Target, a stress-response A/B barrel domain-containing protein: MVHQLALYKLHPGVTEEILEEMIRRTRSLLLKVPEVMAVRSGRRIDPGSEWPFFVGLDFENRAKQRIFLDDAVHHKFLSDVIRPYTLEKMVLDYELEPGKNVKYS

Starting design, a 78-residue minibinder: SALRLIRDFEREARRVRSIEEGRRLAMRVLAELERSGSGIPPGFLAVSVQVVSSGKAKTRADLVRFARALLIAYRRAQ

Predicted starting complex, target first:
């Protein structure tokens, strides 16, 4: 299983309210993509964090991840959530053991 | 060009005599970037207008950070 972690620096005008909306939109958009098995998103605890916003995605494999990257919903997510509000990103891909990191649904 | 406009804005922001002058300068720059088709996402420009018009940019350093954010957005759009 593949986990994609994306960390973002934000436009200086992003308020906590806008960030909450970004988190909600991330979830509502990306869960529509069949290849996406899980969506995690959140905000910094420390106000001075260099990376105040993140998105974590799970895929069955790298092939499913590539399909997601070309999906129209992914491009809408970029245009609605990422491009207006973010400055920079760091994207890291990880291998996960299926089901080992959760307690229950 | 959009790049020259943003770089000139950064330089001028360091030299404004008041924050009000700096905000007026920023609003002119944002209007030109929108009109000229800079490639910067319209939503990013809209957030930028909100930052300037709401008074969140209170110092010359705030305006310089804002100019640098515009530069990042411009480079990403290329």
């Amino acid at each position: 299983m593949v986990h994609q972690l994306a960390l973002y620096k934000l436009h200086p005008g992003v308020t906590e309210e806008i960030l909450e909306e970004m988190i909600r939109r991330t979830r509502s958009l990306l869960l529509k993509v069949p290849e996406v098995m899980a969506v995690r998103s959140g905000r910094r605890i420390d106000p001075g964090s260099e990376w105040p916003f993140f998105v974590g995605l799970d895929f069955e494999n790298r092939a499913k991840q590539r399909i997601f990257l070309d999906d129209a919903v992914h491009h809408k997510f970029l245009s609605d959530v990422i491009r207006p509000y973010t400055l920079e990103k760091m994207v890291l891909d990880y291998e996960l053991e299926p089901g080992k990191n959760v307690k229950y649904s | 060009s959009a790049l020259r406009l943003i770089r000139d804005f950064e330089r001028e922001a360091r030299r404004v005599r008041s924050i009000e002058e700096g905000r007026r300068l920023a609003m002119r720059v944002l209007a030109e970037l929108e009109r000229s088709g800079s490639g910067i996402p319209p939503g990013f420009l809209a957030v930028s207008v909100q930052v300037v018009s709401s008074g969140k940019a209170k110092t010359r350093a705030d305006l310089v950070r804002f100019a640098r954010a515009l530069l990042i957005a411009y480079r990403r759009a290329q």

The site on the target comprised the loop from H11 to T15 and a second stretch running from helical I82 and R83, through loop residues P84, Y85 and T86, into strand residues L87 and E88. The binder faced it mainly with helices 3 and 4. Each candidate was made from, and compared with, the best design so far, termed the template. All structures and binding effects, however plausible, were computed rather than measured.

## Candidate 1: F44M

Binder F44, in helix 3, lay against target H11, P84 and L87. The F44M variant was expected to bind far more weakly than the template. No reliable binding pose emerged. A flat, rigid ring probably bridged the two stretches of the site in a way that flexible methionine, although also hydrophobic, could not.

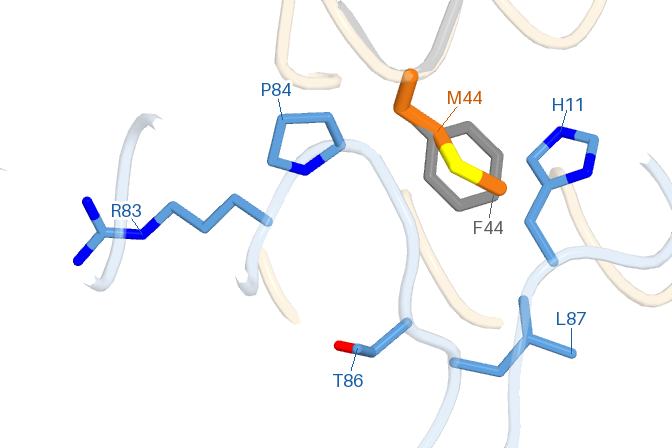
F44M laid onto the template's pose, with the old side chain in gray, the new one in orange and target H11, P84 and L87 in blue. Throughout, dashed lines are the polar contacts of just the one model drawn; a bond that most other predictions lack is treated as absent in the text.

## Candidate 2: V47R

Binder V47, about a turn further along helix 3, contacted target H11 and Y85. Predicted binding strength for V47R was far lower than for the template. The binder could not be placed with confidence, suggesting that a long, charged side chain was a poor substitute for a nonpolar one beside these rings.

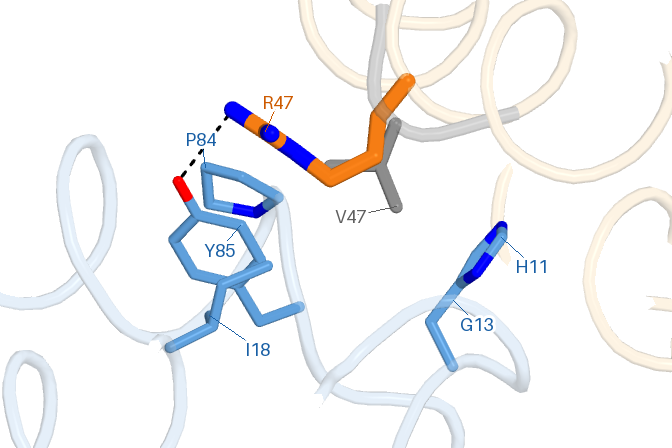
V47R, shown with target H11, G13, I18, P84 and Y85.

## Candidate 3: V47E

V47E put an acid in place of the same binder valine, next to target H11 and Y85. The modelled interface bound far worse than the template's, and its geometry was uncertain. With both charges disfavored, the likely cause was the cost of stripping water from a charged group, whatever its sign.

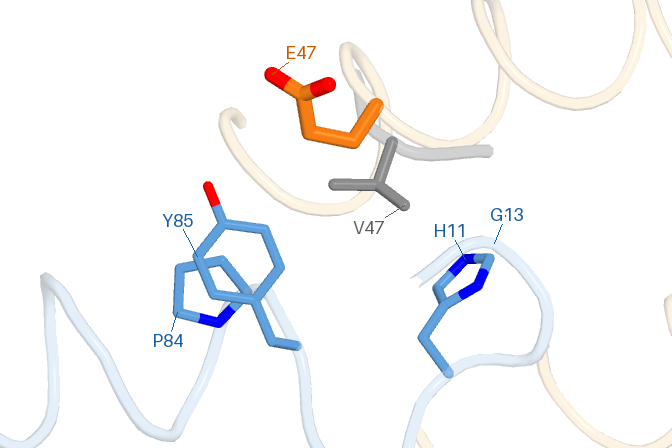
V47E laid onto the template's pose, with target H11, G13, P84 and Y85.

## Candidate 4: I72Y

Binder I72, in helix 4, rested on target strand residues L87 and E88. Relative to the template, I72Y was predicted to make a roughly equivalent binder, and it was not kept. The tyrosine preserved that packing and added a hydrogen bond to the L87 backbone. The position apparently had room for a ring, but the new bond may only have replaced one to water.

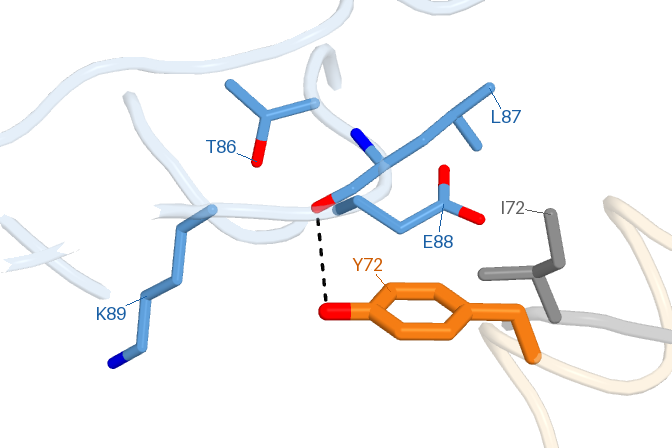
I72Y beside target T86, L87, E88 and K89.

## Candidate 5: G43L/F44Y/S48P

These mutations all fell in binder helix 3, where G43 grazed target P84, F44 contacted target H11, P84 and L87, and S48 hydrogen-bonded to H11. The binder with G43L/F44Y/S48P was a far weaker predicted hit than the template. It had no well-defined pose. Proline cannot make the serine's hydrogen bond and tends to distort helices, but its effect could not be separated from the added bulk at 43 or the hydroxyl at 44.

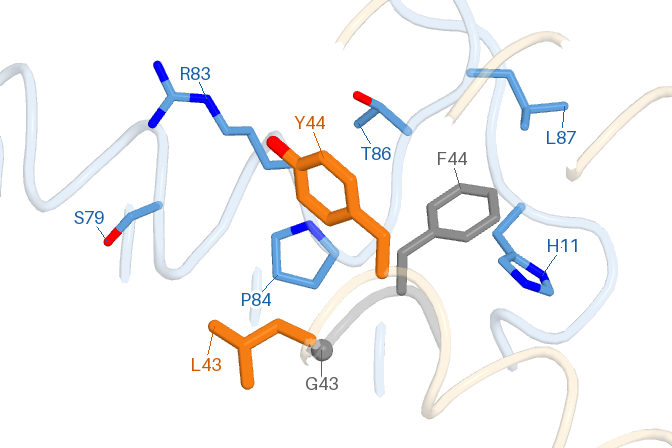
F44Y and G43L laid onto the template's pose, with target H11, R83, P84 and L87.

## Candidate 6: K56T

Binder K56, in a loop, made only glancing contact with target T15. For K56T, binding was expected to be on par with the template's, and the template was retained. The threonine had no persistent contact with the target, implying that the lysine had contributed little in this design.

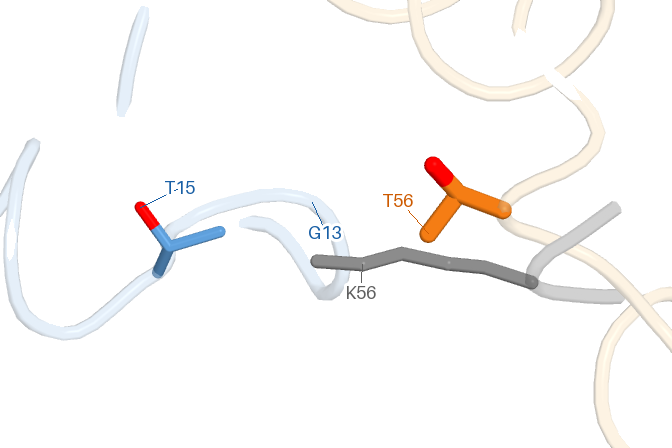
K56T, shown with target G13 and T15.

## Candidate 7: V51L/K56Y/I72K

Binder V51 sat against target G13, binder K56 brushed target T15, and binder I72 lay on target L87 and E88. Computed binding strength for V51L/K56Y/I72K was lower than for the template. The complex was too uncertain for contacts to be assigned. Lysine may have been a poor partner for nonpolar L87, although either of the other mutations could have been responsible.

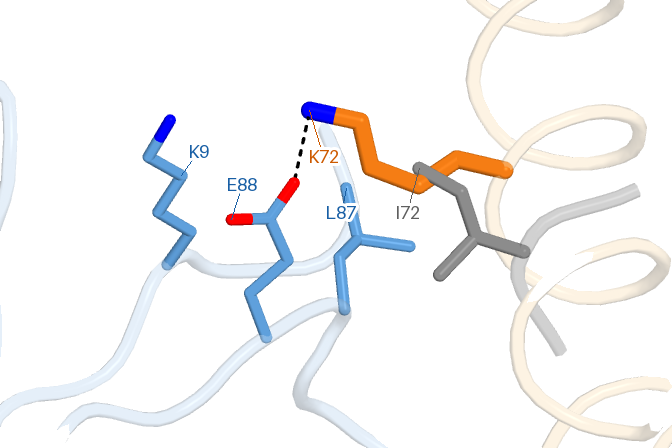
I72K, shown with target K9, L87 and E88.

## Candidate 8: F44Q

F44Q exchanged the binder ring that met target H11, P84 and L87 for a polar amide. The interface was predicted to bind far worse than the template's. As with methionine, no dependable pose was found. That polar and nonpolar replacements both fared badly pointed to a need for the size and shape of phenylalanine.

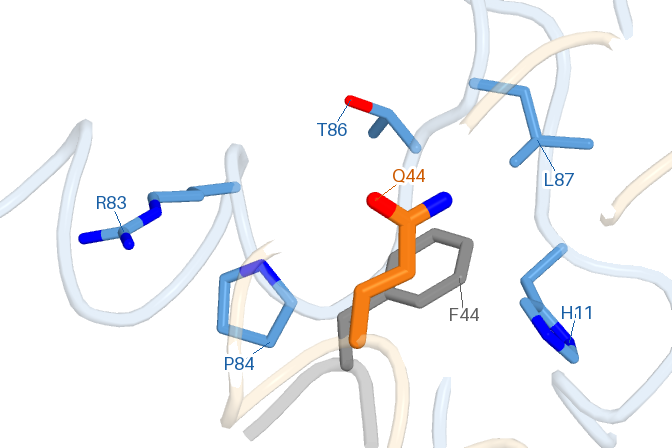
F44Q among target H11, R83, P84, T86 and L87.

## Candidate 9: F66L/I72V/R76G

In binder helix 4, F66 contacted target H11, I72 contacted target L87 and E88, and R76 hydrogen-bonded to the target backbone at T86 and L87. Relative to the template, F66L/I72V/R76G made a better predicted binder, and it became the new template.

L66 only skimmed target H11 and P12, V72 kept the isoleucine's partners, and G76 made no lasting contact. Binder V51 also lost its packing against target G13. These thinner contacts did not explain the gain. Smaller side chains may have let the helix settle more comfortably, but no single mutation could be credited.

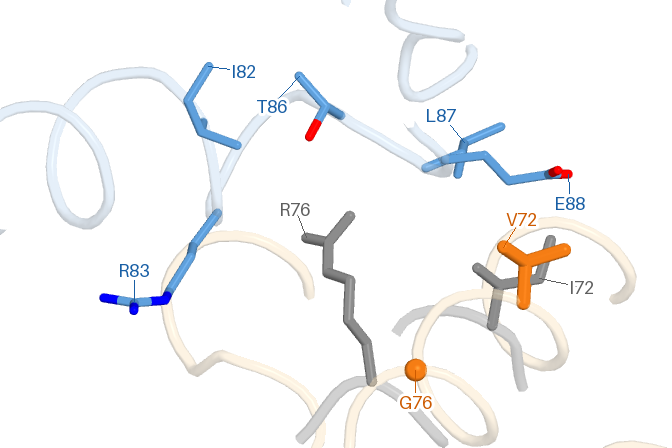
R76G and I72V, shown with target I82, R83, T86, L87 and E88.

## Candidate 10: V51Y

In the new template, binder V51 of helix 3 only just reached target H11 and G13. The binder with V51Y was a stronger predicted hit than the template, and the mutation was carried forward. Y51 lay against target P12 and G13, and binder K56 now packed against target T15. Glycine leaves the backbone exposed and proline pairs well with aromatic rings, so tyrosine plausibly covered a surface for which valine was too short.

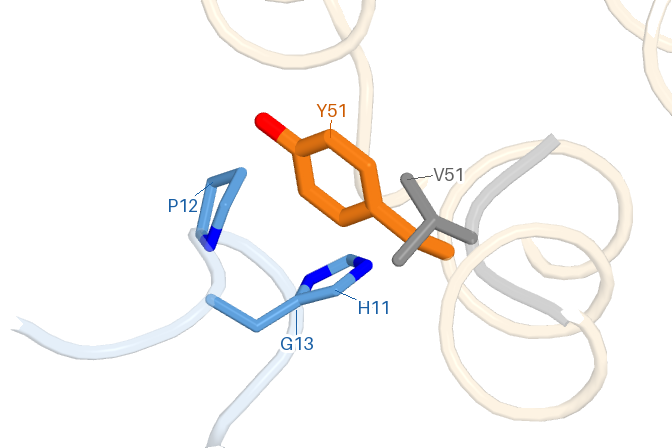
V51Y beside target H11, P12 and G13.

## Candidate 11: G76R

G76R returned arginine to a binder position where glycine had no stable contact with the target. Binding was expected to be stronger than the template's, and this candidate took its place. R76 again hydrogen-bonded to the backbone of target T86 and L87. Arginine's reach and hydrogen-bond donors suit exposed carbonyls, and it may also have steadied helix 4 relative to glycine. Candidate 9 had therefore probably improved despite R76G.

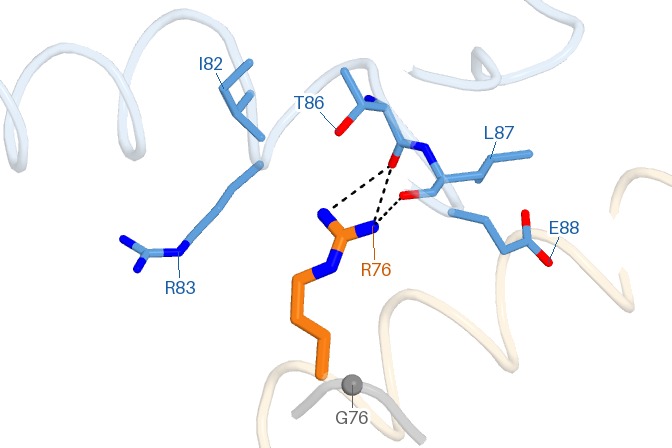
G76R, shown with target I82, R83, T86, L87 and E88.

## Candidate 12: V72E

Binder V72 rested on target L87 in this template. Modelled binding strength for V72E was lower than for the template. The glutamate lay against target L87 and E88 and hydrogen-bonded to the E88 backbone, while binder R76 gained packing against L87. However, the new carboxylate sat close to that of E88, and repulsion between them probably outweighed the added contacts.

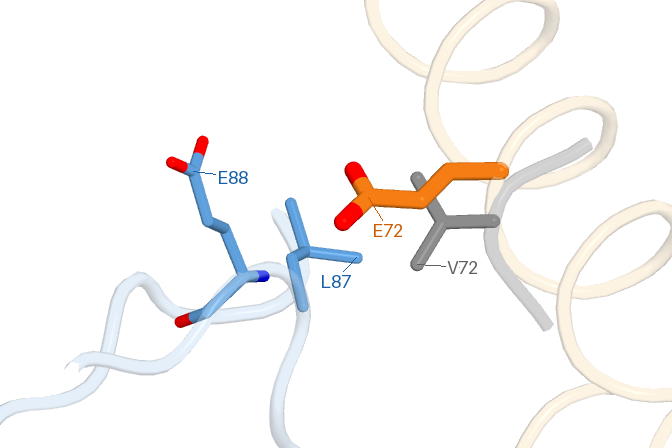
V72E beside target L87 and E88.

## Candidate 13: F44Q/Y51V/A69I

Binder F44 contacted target H11, P84 and L87, binder Y51 covered target P12 and G13, and binder A69 in helix 4 touched L87. With F44Q/Y51V/A69I, the modelled interface bound far worse than the template's. No pose could be trusted. F44Q had been very damaging alone and Y51V undid a favorable mutation, so these two could account for the loss, leaving the effect of A69I unknown.

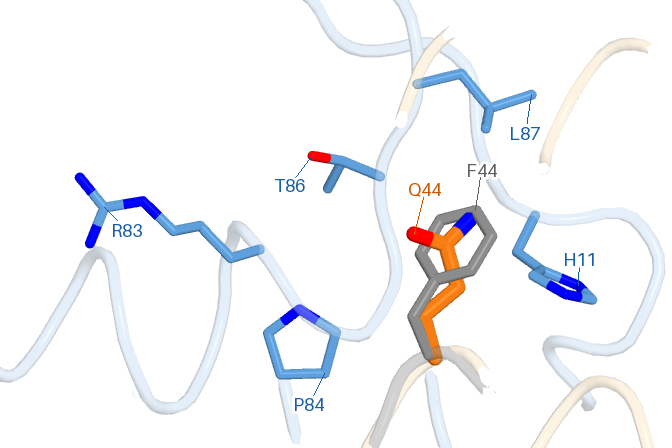
F44Q laid onto the template's pose, with target H11, P84 and L87.

## Candidate 14: G43D/V47F/R76K

Binder G43 lightly touched target P84, binder V47 contacted target H11, G13 and Y85, and binder R76 bonded to the target backbone at T86 and L87. Relative to the template, G43D/V47F/R76K was predicted to make an about equivalent binder, and it was not adopted.

D43 packed against P84, and F47 kept the valine's partners while reaching target V14 and I18. K76 bonded to the L87 backbone alone. Elsewhere, binder Y51, R65 and V72 gained packing against target H11, P12 and E88, respectively. Broader packing may have offset the lost bond to T86, or each mutation may have been nearly neutral. In this combination, at least, position 47 accepted a large nonpolar residue.

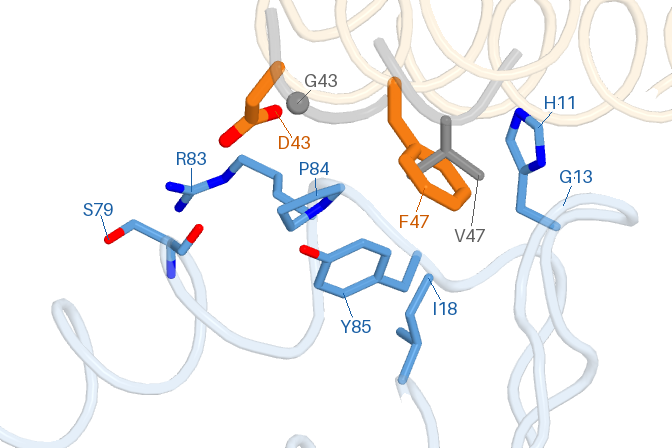
V47F and G43D, shown with target H11, G13, I18, P84 and Y85.

## Candidate 15: L66Y

Binder L66 made marginal contact with target H11 and P12. The binder with L66Y was a far weaker predicted hit than the template. Y66 packed against H11, as the original phenylalanine had, and binder R76 gained packing against target L87, so the contacts did not account for the loss. The ring and its hydroxyl may have crowded the space near H11 or disturbed the binder's own helix packing.

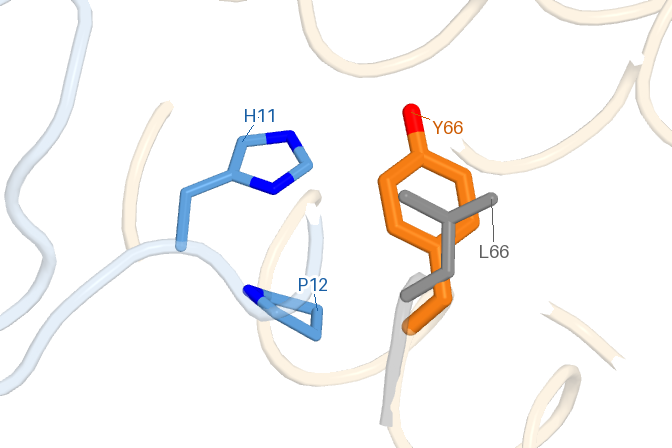
L66Y beside target H11 and P12.

## Candidate 16: V47K

V47K placed a lysine where the binder's valine met target H11, G13 and Y85. Binding was expected to be far weaker than the template's, and the template stood. The variant had no convincing placement on the target. Together with the arginine, glutamate and phenylalanine results, this suggested that charge, more than size, was the obstacle at position 47.

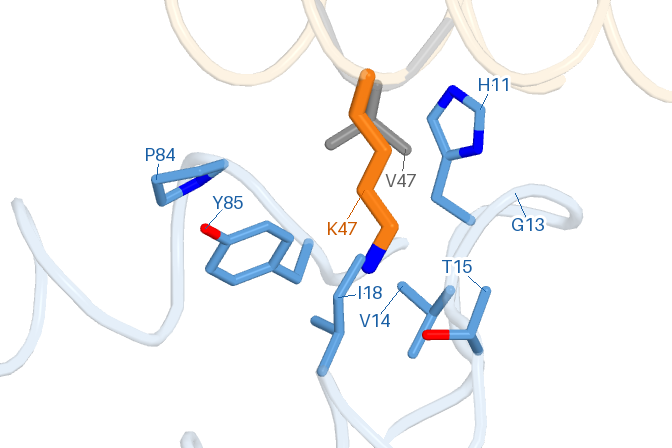
V47K laid onto the template's pose, with target H11, G13, V14, I18 and Y85.

## Final design and preferences of the site

The best design overall was candidate 11: SALRLIRDFEREARRVRSIEEGRRLAMRVLAELERSGSGIPPGFLAVSVQYVSSGKAKTRADLVRLARALLVAYRRAQ

It differed from the start by V51Y/F66L/I72V, was predicted to bind far better, and had a confidently modelled interface.

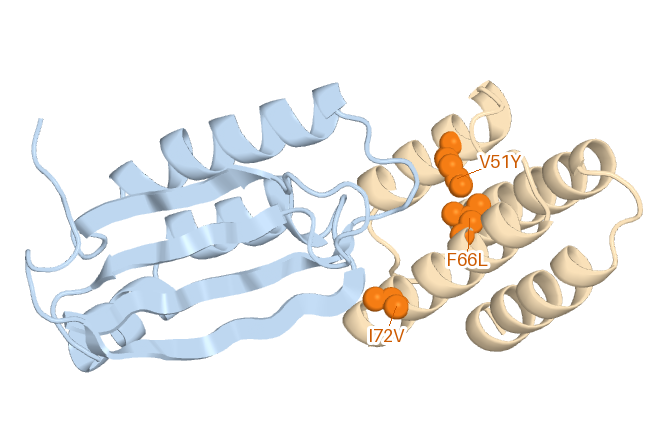
The final complex, with the target in pale blue, the binder in pale orange and the side chains that differ from the start as orange spheres.

On binder helix 3, the predictions favored phenylalanine at 44 against target H11, P84 and L87, a nonpolar residue at 47 against target H11, G13 and Y85, and tyrosine at 51 over target P12 and G13. Binder S48 supplied a hydrogen bond to H11, though it was never varied alone. On helix 4, the favored design set A69 and V72 against target L87 and used arginine at 76 to reach the target backbone at T86 and L87. Leucine at 66 and valine at 72 arrived together, so their separate merits remained unresolved, and position 72 had also tolerated tyrosine.

The predictions disfavored methionine or glutamine at binder position 44, either charge at 47, tyrosine at 66, glycine at 76, and an acid at 72 beside target E88. Additional contacts did not by themselves improve predicted binding. The site appeared to prefer well-fitted aromatic and nonpolar side chains, supported by hydrogen bonds to its exposed backbone.